# Substitutions in an antibody Fv against a bacterial cupin domain protein

The target was a bacterial cupin domain protein: MSAAYLHIADLCREAQPPENGILSRTIYQDDRIKAVLFGFAAGQELSEHTASTPATLQFLSGEATLLLGEDEKPAGPGTFVQMGAGLKHAIHAKTPTVMLLLLHKDKA

The starting Fv, with its heavy (HC) and light (LC) chains each numbered sequentially: VH: EVQLVESGGGLVQPGGSLKLSCAASGFNFEYSEMNWVRQAPGKGLEWVARIYAEFLGGDTYYADSVKDRFTISRDDSKNTAYLQMNNLKTEDTAVYYCARLAYDFFGRSLYWGQGTLVTVSS VL: QTVVTQEPSLTVSPGGTVTLTCGSSTGAITTGHSVNWVQQKPGQAPRGLIGSTKILVSGTPARFSGSLLGGKAALTLSGVQPEDEAEYYCLLSLSSYSVFGGGTKLTVL

Here is the predicted structure of the unmutated complex.
């Protein structure tokens, strides 16, 4: 049986940005939510995409630029984004960056 | 330098099967969506299929014209996307391109391979 | 089933300005869509010009611009050159599908 909860004391330690490229780690998943933690080296990006479900971005360290629809926004520690399904978005890390992604799924 | 190289095209009879490959380099393939697009001789472009990155759940989507006959897949360890084509029909005759159609901040989006020809003929 | 409509052909003089449009059968094209503009010359693979509705792909000449106008996507060429003679496709994308328009043949005379 699974434990009643998952506890991670420091998300930044779980996906430290690599020297080059992107590190990602699924830290939790069930039928309703998928949580993915990203570590970006400086200059790395997730290109424009859409998700079929609502999504949350939570920036934990570093500095990045977001494209949200047609709007360009800065992101840094404490930046929170909640977006509906189908909104196009992209992320460019200016410095080494840690970001949490939550995908909010409906159980079939 | 971004490169997309398709392979696996050829002549096949109606009802047959063929598997195309798209070898990618020069970008973070694991975190990119990938698409197949085809162009029948003398015709316009037709989007065929998309596969999202695994961090998004790896979802696949298809044009109605190929749904249930074609399967897009990926192997991130080989930086390669695939298109399995079953129950081929003469109307599937086309040059098949793999493509990265998503915008990126470096303007390296919208990259296309050179294409591979699939001919479905008796 | 979504249909994307483009002008079948347009003609423009060198140095002129022309706007190509891309409309959807399901309603207005919005910021929730992603529209790509693709150029294709005879015997060549397609070439991306504009991504995310208005963003120039690296190497796209500055005379090209993308926008949303009146519920349609638009590709505007200002100061058209003879080498711009080509077929131009728009690609309308949502999360679960993408649809190409039928293409616009641009003739530069």
């Amino acid at each position: 049986m699974s434990a009643a909860y998952l506890h991670i004391a420091d998300l930044c330690r779980e996906a430290q940005p690599p020297e080059n490229g992107i590190l990602s780690r699924t830290i939790y998943q069930d039928d309703r939510i998928k949580a993915v933690l990203f570590g970006f080296a400086a200059g790395q990006e997730l290109s424009e995409h859409t998700a079929s479900t609502p999504a949350t971005l939570q920036f934990l360290s570093g500095e990045a630029t977001l494209l949200l629809g047609e709007d360009e926004k800065p992101a840094g520690p404490g930046t929170f984004v909640q977006m509906g399904a189908g909104l196009k978005h992209a992320i460019h890390a200016k410095t080494p960056t840690v970001m949490l992604l939550l995908l909010h799924k409906d159980k079939a | 330098e971004v490169q997309l190289v398709e392979s696996g095209g050829g002549l096949v009879q109606p009802g047959g099967s063929l598997k195309l490959s798209c070898a990618a380099s020069g970008f973070n393939f694991e975190y990119s969506e990938m698409n197949w697009v085809r162009q029948a001789p003398g015709k316009g472009l037709e989007w065929v299929a998309r596969i999202y990155a695994e961090f998004l759940g790896g979802d696949t989507y298809y044009a109605d014209s190929v749904k249930d006959r074609f399967t897009i897949s990926r192997d991130d360890s080989k930086n390669t996307a695939y298109l399995q084509m079953n129950n081929l029909k003469t109307e599937d005759t086309a040059v098949y391109y793999c493509a990265r159609l998503a915008y990126d901040f470096f303007g390296r989006s919208l990259y296309w391979g050179q294409g591979t020809l699939v001919t479905v003929s008796s | 089933q979504t249909v994307v409509t483009q002008e079948p052909s347009l003609t423009v003089s060198p140095g002129g300005t022309v706007t190509l449009t891309c409309g959807s059968s399901t309603g207005a094209i919005t910021t929730g869509h992603s529209v790509n503009w693709v150029q294709q010359k005879p015997g060549q693979a397609p070439r991306g010009l504009i991504g995310s509705t208005k963003i120039l792909v690296s190497g796209t000449p500055a005379r090209f611009s993308g926008s949303l106008l009146g519920g349609k996507a638009a590709l505007t060429l200002s100061g058209v050159q003879p080498e711009d003679e080509a077929e131009y496709y728009c690609l309308l994308s949502l999360s679960s599908y993408s649809v190409f328009g039928g293409g616009t043949k641009l003739t530069v005379l």

All structures and changes in binding described here were predicted by computer, and none was measured at the bench.

## The heavy-chain aromatics

The first mutant combined HC S32->H in CDR-H1 with HC F55->D in CDR-H2, and was predicted to destabilize the complex severely. HC S32 had only grazed target S47, but HC F55 had rested against target F38, L46, H49 and L101. The mutant could not be placed reliably, though putting a carboxylate into that largely hydrophobic patch seemed the likelier problem.

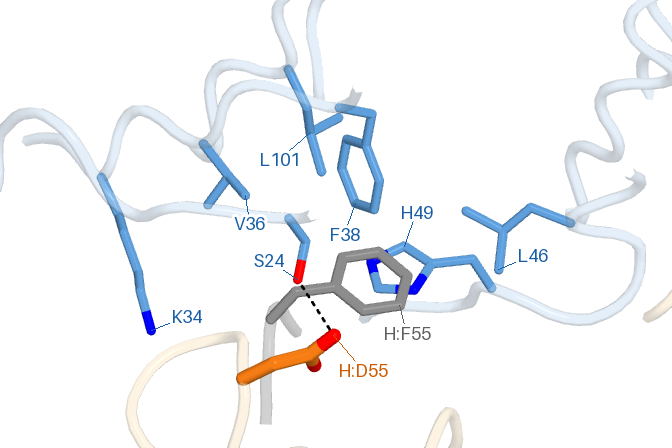
HC F55->D near target F38, L46, H49 and L101, with the old side chain gray, the new one orange and target residues blue. Throughout, dashed lines are the polar contacts of just the one model drawn; the text goes by what most predictions agree on, which may be fewer bonds.

With HC F55->W and, in CDR-H3, HC D104->F, the modelled interface deteriorated sharply. Again no trustworthy pose emerged. Tryptophan may have been too large for the phenylalanine's site, or the new ring may have fitted poorly where HC D104 had lain against target E45 and S47.

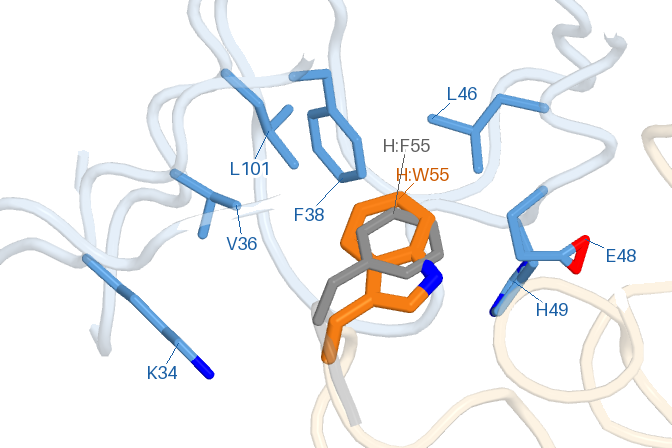
HC F55->W beside target V36, F38, L46, H49 and L101.

Pairing HC Y31->F in CDR-H1 with HC F105->I in CDR-H3 was predicted to destabilize the complex. HC F31 kept the tyrosine's packing on target I22, S24, F38 and L46, but not its hydrogen bond to S24. HC I105 still reached target T65, L67 and A90, while giving up I91, H92 and E45, including a backbone hydrogen bond to that glutamate. A short, branched side chain apparently covered this surface less well than a ring.

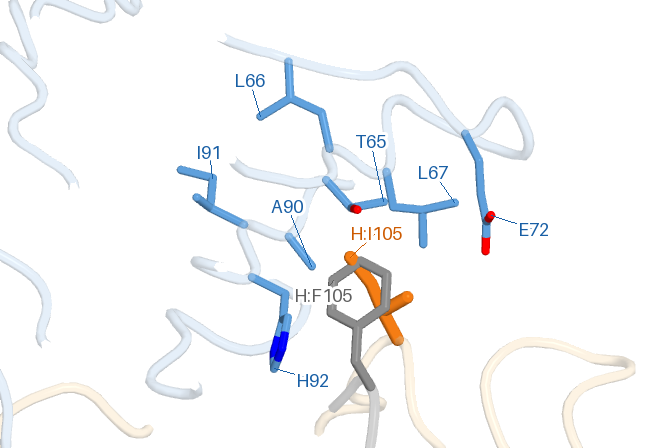
HC F105->I over target T65, L67, A90, I91 and H92.

## The rim around target T50

LC H33->D in CDR-L1 and LC S95->N in CDR-L3 left the modelled interface essentially unchanged. LC position 33 bonded to target K88 through its backbone, which aspartate did too. LC N95 turned a glancing contact with target T50 into packing and a hydrogen bond, but the salt bridge from HC R108 to target E45 disappeared. Gain and loss may have cancelled, and neither substitution was kept.

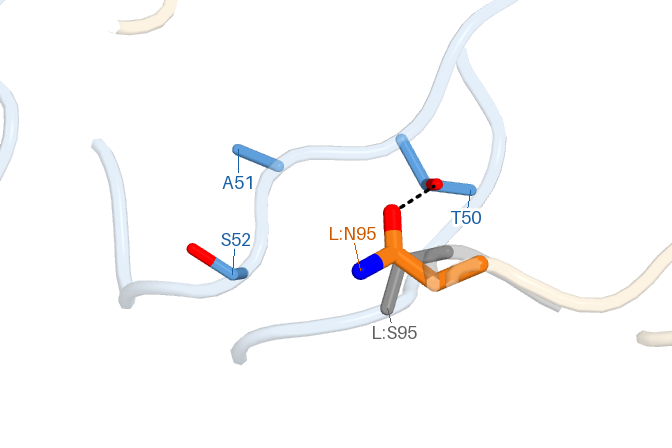
LC S95->N next to target T50, A51 and S52.

The modelled interface deteriorated when HC E30->Y in CDR-H1 was combined with LC L94->Q in CDR-L3. Both positions were peripheral: the first lost a faint contact with target S24, and the second gained one with T50. The cost probably lay nearby in CDR-H1, where HC N28 lost its hydrogen bond to target Q44 and HC Y31 came away from S24. Two new light-chain backbone bonds evidently did not compensate.

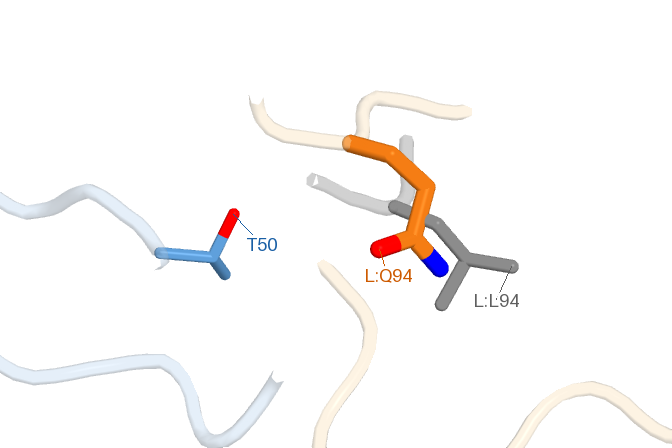
LC L94->Q near target T50.

## CDR-H3 and the surface around target E45

HC Y31->F returned, now with HC D104->N, and the pair was predicted to stabilize the complex. HC F31 again kept its packing without the bond to target S24. HC D104 had held a negative charge close to target E45, whereas the neutral asparagine only brushed E45 and S47, and the backbones of HC F106 and HC G107 gained hydrogen bonds to E45. Relief of charge repulsion was the most plausible explanation, although neither substitution was tested alone. This mutant replaced the starting design as the current lead.

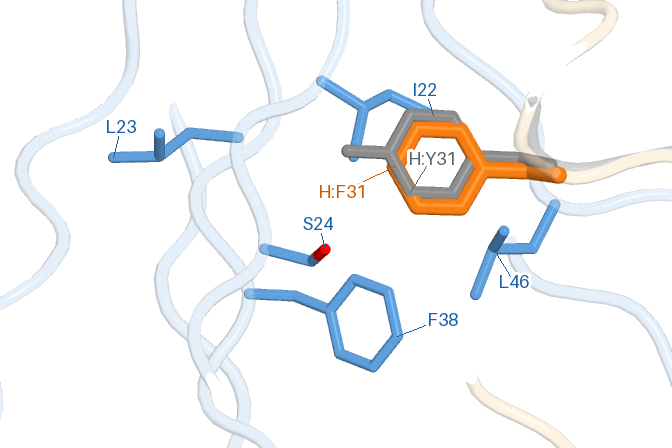
HC Y31->F against target I22, S24, F38 and L46.

Introducing HC F105->Y and HC G107->D into the current lead made the modelled interface deteriorate. The tyrosine looked comfortable, keeping the backbone bond to target E45 and the packing on L67 while adding a hydrogen bond to E48. HC D107, however, lost the glycine's backbone bond to E45. I suspected the aspartate, which put negative charge back into a loop facing an acidic surface.

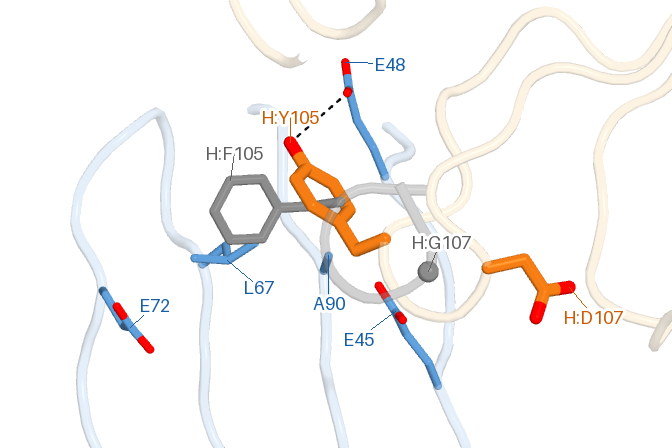
HC F105->Y and HC G107->D with target E45, E48, L67 and A90.

Alongside HC E54->D in CDR-H2, HC G107->D gave another mutant predicted to destabilize the complex. Shortening HC E54 preserved its backbone bond to target K34. HC D107 again lacked the bond to target E45, and this time its carboxylate sat near that glutamate, strengthening the case against an acid here.

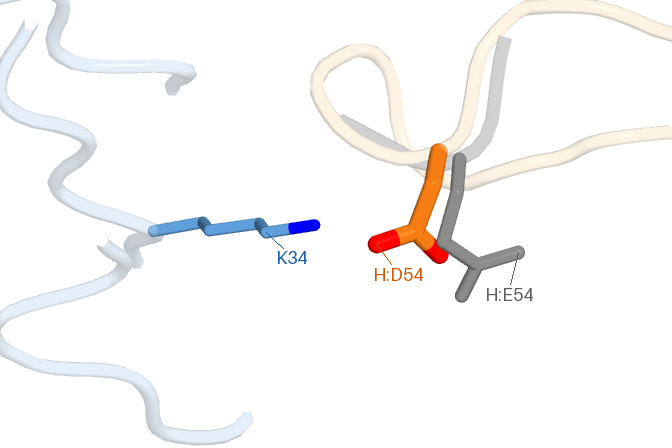
HC E54->D beside target K34.

Next came HC F105->P with HC F106->L, and the modelled interface deteriorated badly. In the current lead both residues made backbone bonds to target E45, and between them they covered T65, L67, A90, I91 and H92. The mutant's placement was too uncertain to interpret, but it lacked both rings, and proline also constrains a loop and has no amide hydrogen to donate.

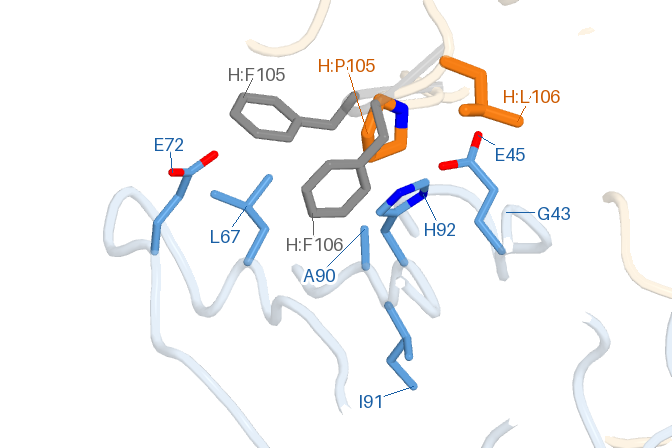
HC F105->P and HC F106->L near target E45, L67, A90 and H92.

HC F106->E, together with LC S52->I in CDR-L2, was predicted to destabilize the complex. The glutamate held none of the ring's contacts. LC I52 packed on target E48, L67 and E70, but could not reproduce the serine's hydrogen bonds to E48 and K88. The Fv shifted on the target, and either loss could have been responsible.

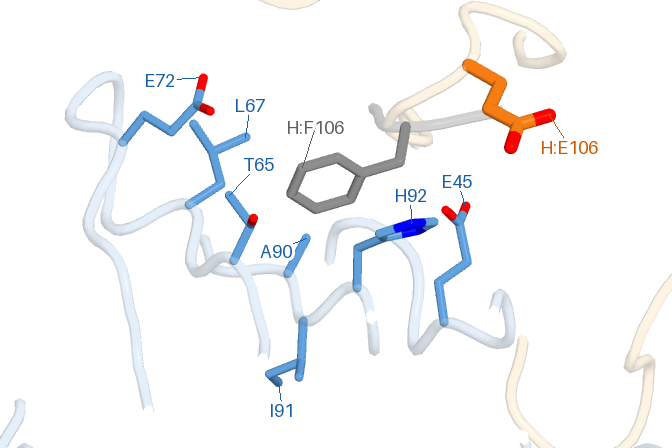
HC F106->E by target E45, T65, A90, I91 and H92.

## The loops facing the target's lysines

The modelled interface improved with HC G57->D in CDR-H2 and HC A102->G in CDR-H3. Where HC G57 had scarcely reached target K34, the aspartate packed against it, formed salt bridges with K34 and K105, and hydrogen-bonded to Q29. HC position 102 remained in marginal contact with target E48, and HC G107 lost its bond to E45. The contacts pointed to charge complementarity as the likely gain, since this acid faced lysines. Both substitutions entered the current lead.

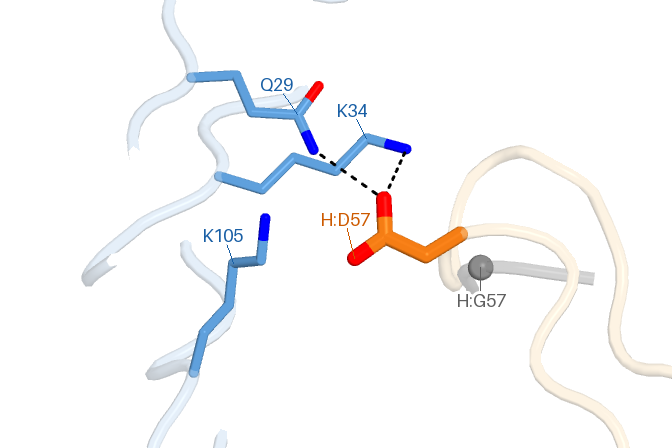
HC G57->D among target Q29, K34 and K105.

Two neighbouring CDR-L1 substitutions, LC G32->S and LC H33->N, were predicted to stabilize the complex further. Both positions kept their backbone hydrogen bonds to target K88. LC S32 added packing on target L87, and LC S95 came to rest on target S52. A small side chain may have filled spare room without disturbing the backbone pairing, and this mutant became the current lead.

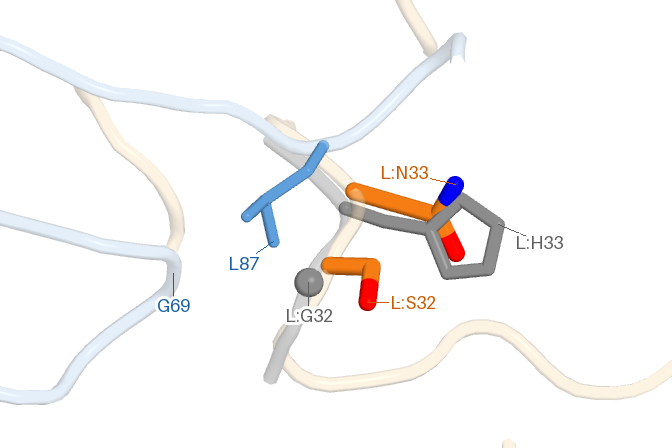
LC G32->S and LC H33->N with target G69 and L87.

## The hydrophobic patches under CDR-H1 and CDR-H3

Making the reversion HC F31->Y together with HC F105->R caused the modelled interface to deteriorate. The tyrosine kept the packing and bonded to both the side chain and backbone of target S24. The arginine retained only target H92, losing L67, A90 and the packing and backbone bond at E45. Although it offered an opposite charge, it formed no salt bridge with E45, so the lost ring contacts probably outweighed the new hydrogen bonds.

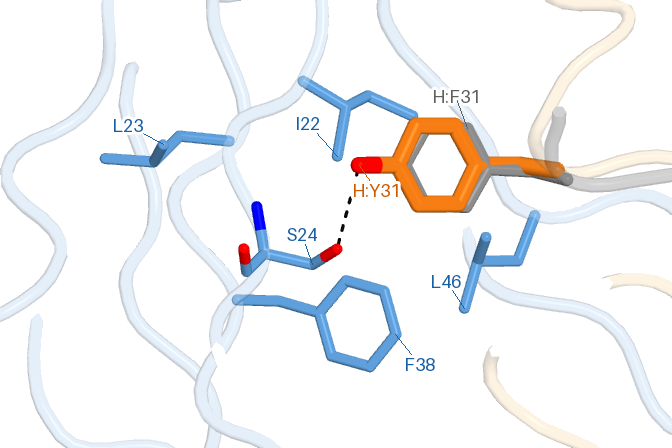
HC F31->Y against target I22, S24, F38 and L46.

A large destabilization was predicted for HC F31->L with LC T31->N in CDR-L1. The light-chain asparagine packed on target E70 just as threonine had. The leucine held target I22 and L46 but no longer reached S24 or F38, suggesting that this patch needed a broad aromatic face. Elsewhere, the hydrogen bonds from HC R100 to target S47 and from HC F105 to E45 were lost.

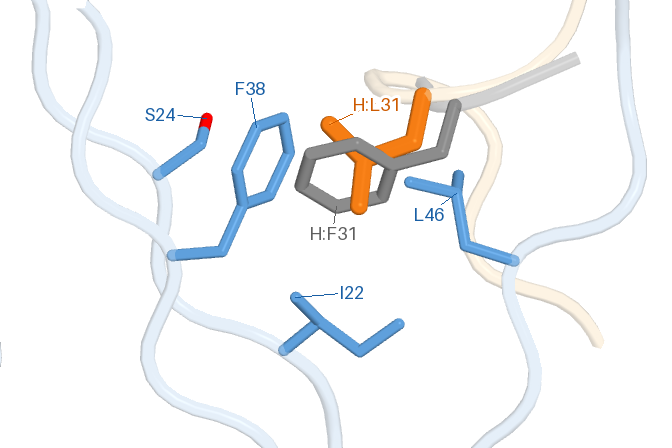
HC F31->L facing target I22, S24, F38 and L46.

## Around target E48, L67 and K88

With LC S32->N and LC S52->F, the modelled interface deteriorated markedly. LC N32 lost the backbone pairing with target K88 and merely skimmed that loop. LC F52 exchanged hydrogen bonds to target E48 and K88 for packing on L67 and K88, and HC Y103 lost its backbone pairing with E48. The larger side chains seemed to disrupt a closely fitted polar network.

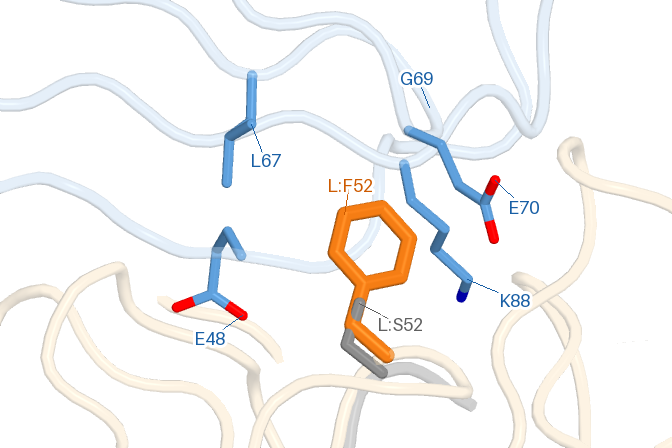
LC S52->F among target E48, L67, E70 and K88.

The mutant carrying HC Y52->E in CDR-H2 and HC F105->M was predicted to destabilize the complex. HC Y52 had only a slight contact with target T50 to lose. Methionine covered target T65, L67, A90 and H92 but, like isoleucine and arginine before it, lost the packing and backbone bond at E45. Hydrophobicity alone did not appear to be enough at HC position 105.

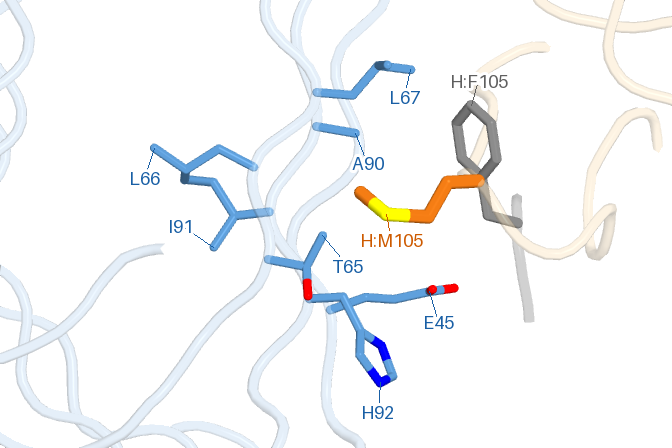
HC F105->M with target E45, T65, L67, A90 and H92.

When LC S34->V in CDR-L1 accompanied LC S52->F, the modelled interface deteriorated steeply. Both serines had hydrogen-bonded to target E48, which neither new side chain could do. Valine lay against target H49 and K88, and phenylalanine against L67 and K88, while LC S32 lost its backbone pairing with K88. Nonpolar contact was apparently a poor trade for the two hydroxyls.

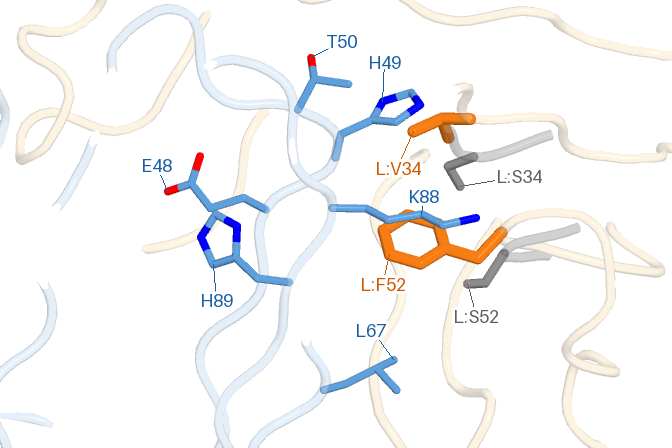
LC S34->V and LC S52->F around target E48, H49, L67 and K88.

At the same positions, LC S34->Y and LC S52->D were predicted to destabilize the complex strongly. The tyrosine packed on target H49, and the aspartate formed a salt bridge with K88 but came close to the like charge of E70. Both hydrogen bonds to target E48 were again missing, as was the LC S32 pairing with K88, and the salt bridge evidently could not replace them.

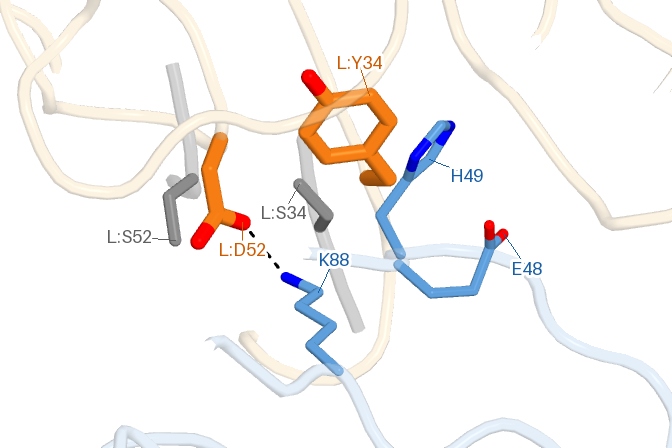
LC S34->Y and LC S52->D beside target E48, H49 and K88.

## The interface as a whole

The best design carried HC Y31->F, HC G57->D, HC A102->G, HC D104->N, LC G32->S and LC H33->N. Its interface was modelled with confidence and was greatly improved over that of the starting Fv.

Its sequence was: VH: EVQLVESGGGLVQPGGSLKLSCAASGFNFEFSEMNWVRQAPGKGLEWVARIYAEFLDGDTYYADSVKDRFTISRDDSKNTAYLQMNNLKTEDTAVYYCARLGYNFFGRSLYWGQGTLVTVSS VL: QTVVTQEPSLTVSPGGTVTLTCGSSTGAITTSNSVNWVQQKPGQAPRGLIGSTKILVSGTPARFSGSLLGGKAALTLSGVQPEDEAEYYCLLSLSSYSVFGGGTKLTVL

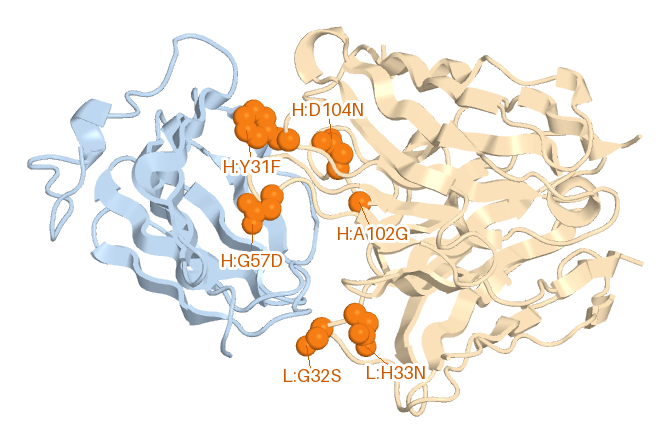
The final complex, with the target pale blue, the binder pale orange and the side chains that differ from the start as orange spheres.

The predictions favored phenylalanines on the target's hydrophobic strand surfaces: HC F31 on I22, F38 and L46, HC F55 on F38, L46 and L101, and HC F105 and HC F106 across E45, L67, A90 and H92. Mutants with aliphatic or charged residues at these positions all fared worse, as did those with tryptophan at HC 55 or tyrosine at HC 105. Because substitutions always came in pairs, each of these preferences remained an inference.

They also favored charge suited to the local surface, with an acid at HC 57 facing target K34 and K105, but neutral residues at HC 104 and HC 107, where the CDR-H3 backbone approached target E45. On the light chain they favored small serines, with LC S34 and LC S52 bonding to target E48 and LC S32 pairing with the backbone of K88. The changes to avoid were removing the anchoring rings, placing acids beside target E45, and trading the hydrogen bonds at E48 and K88 for bulk or charge.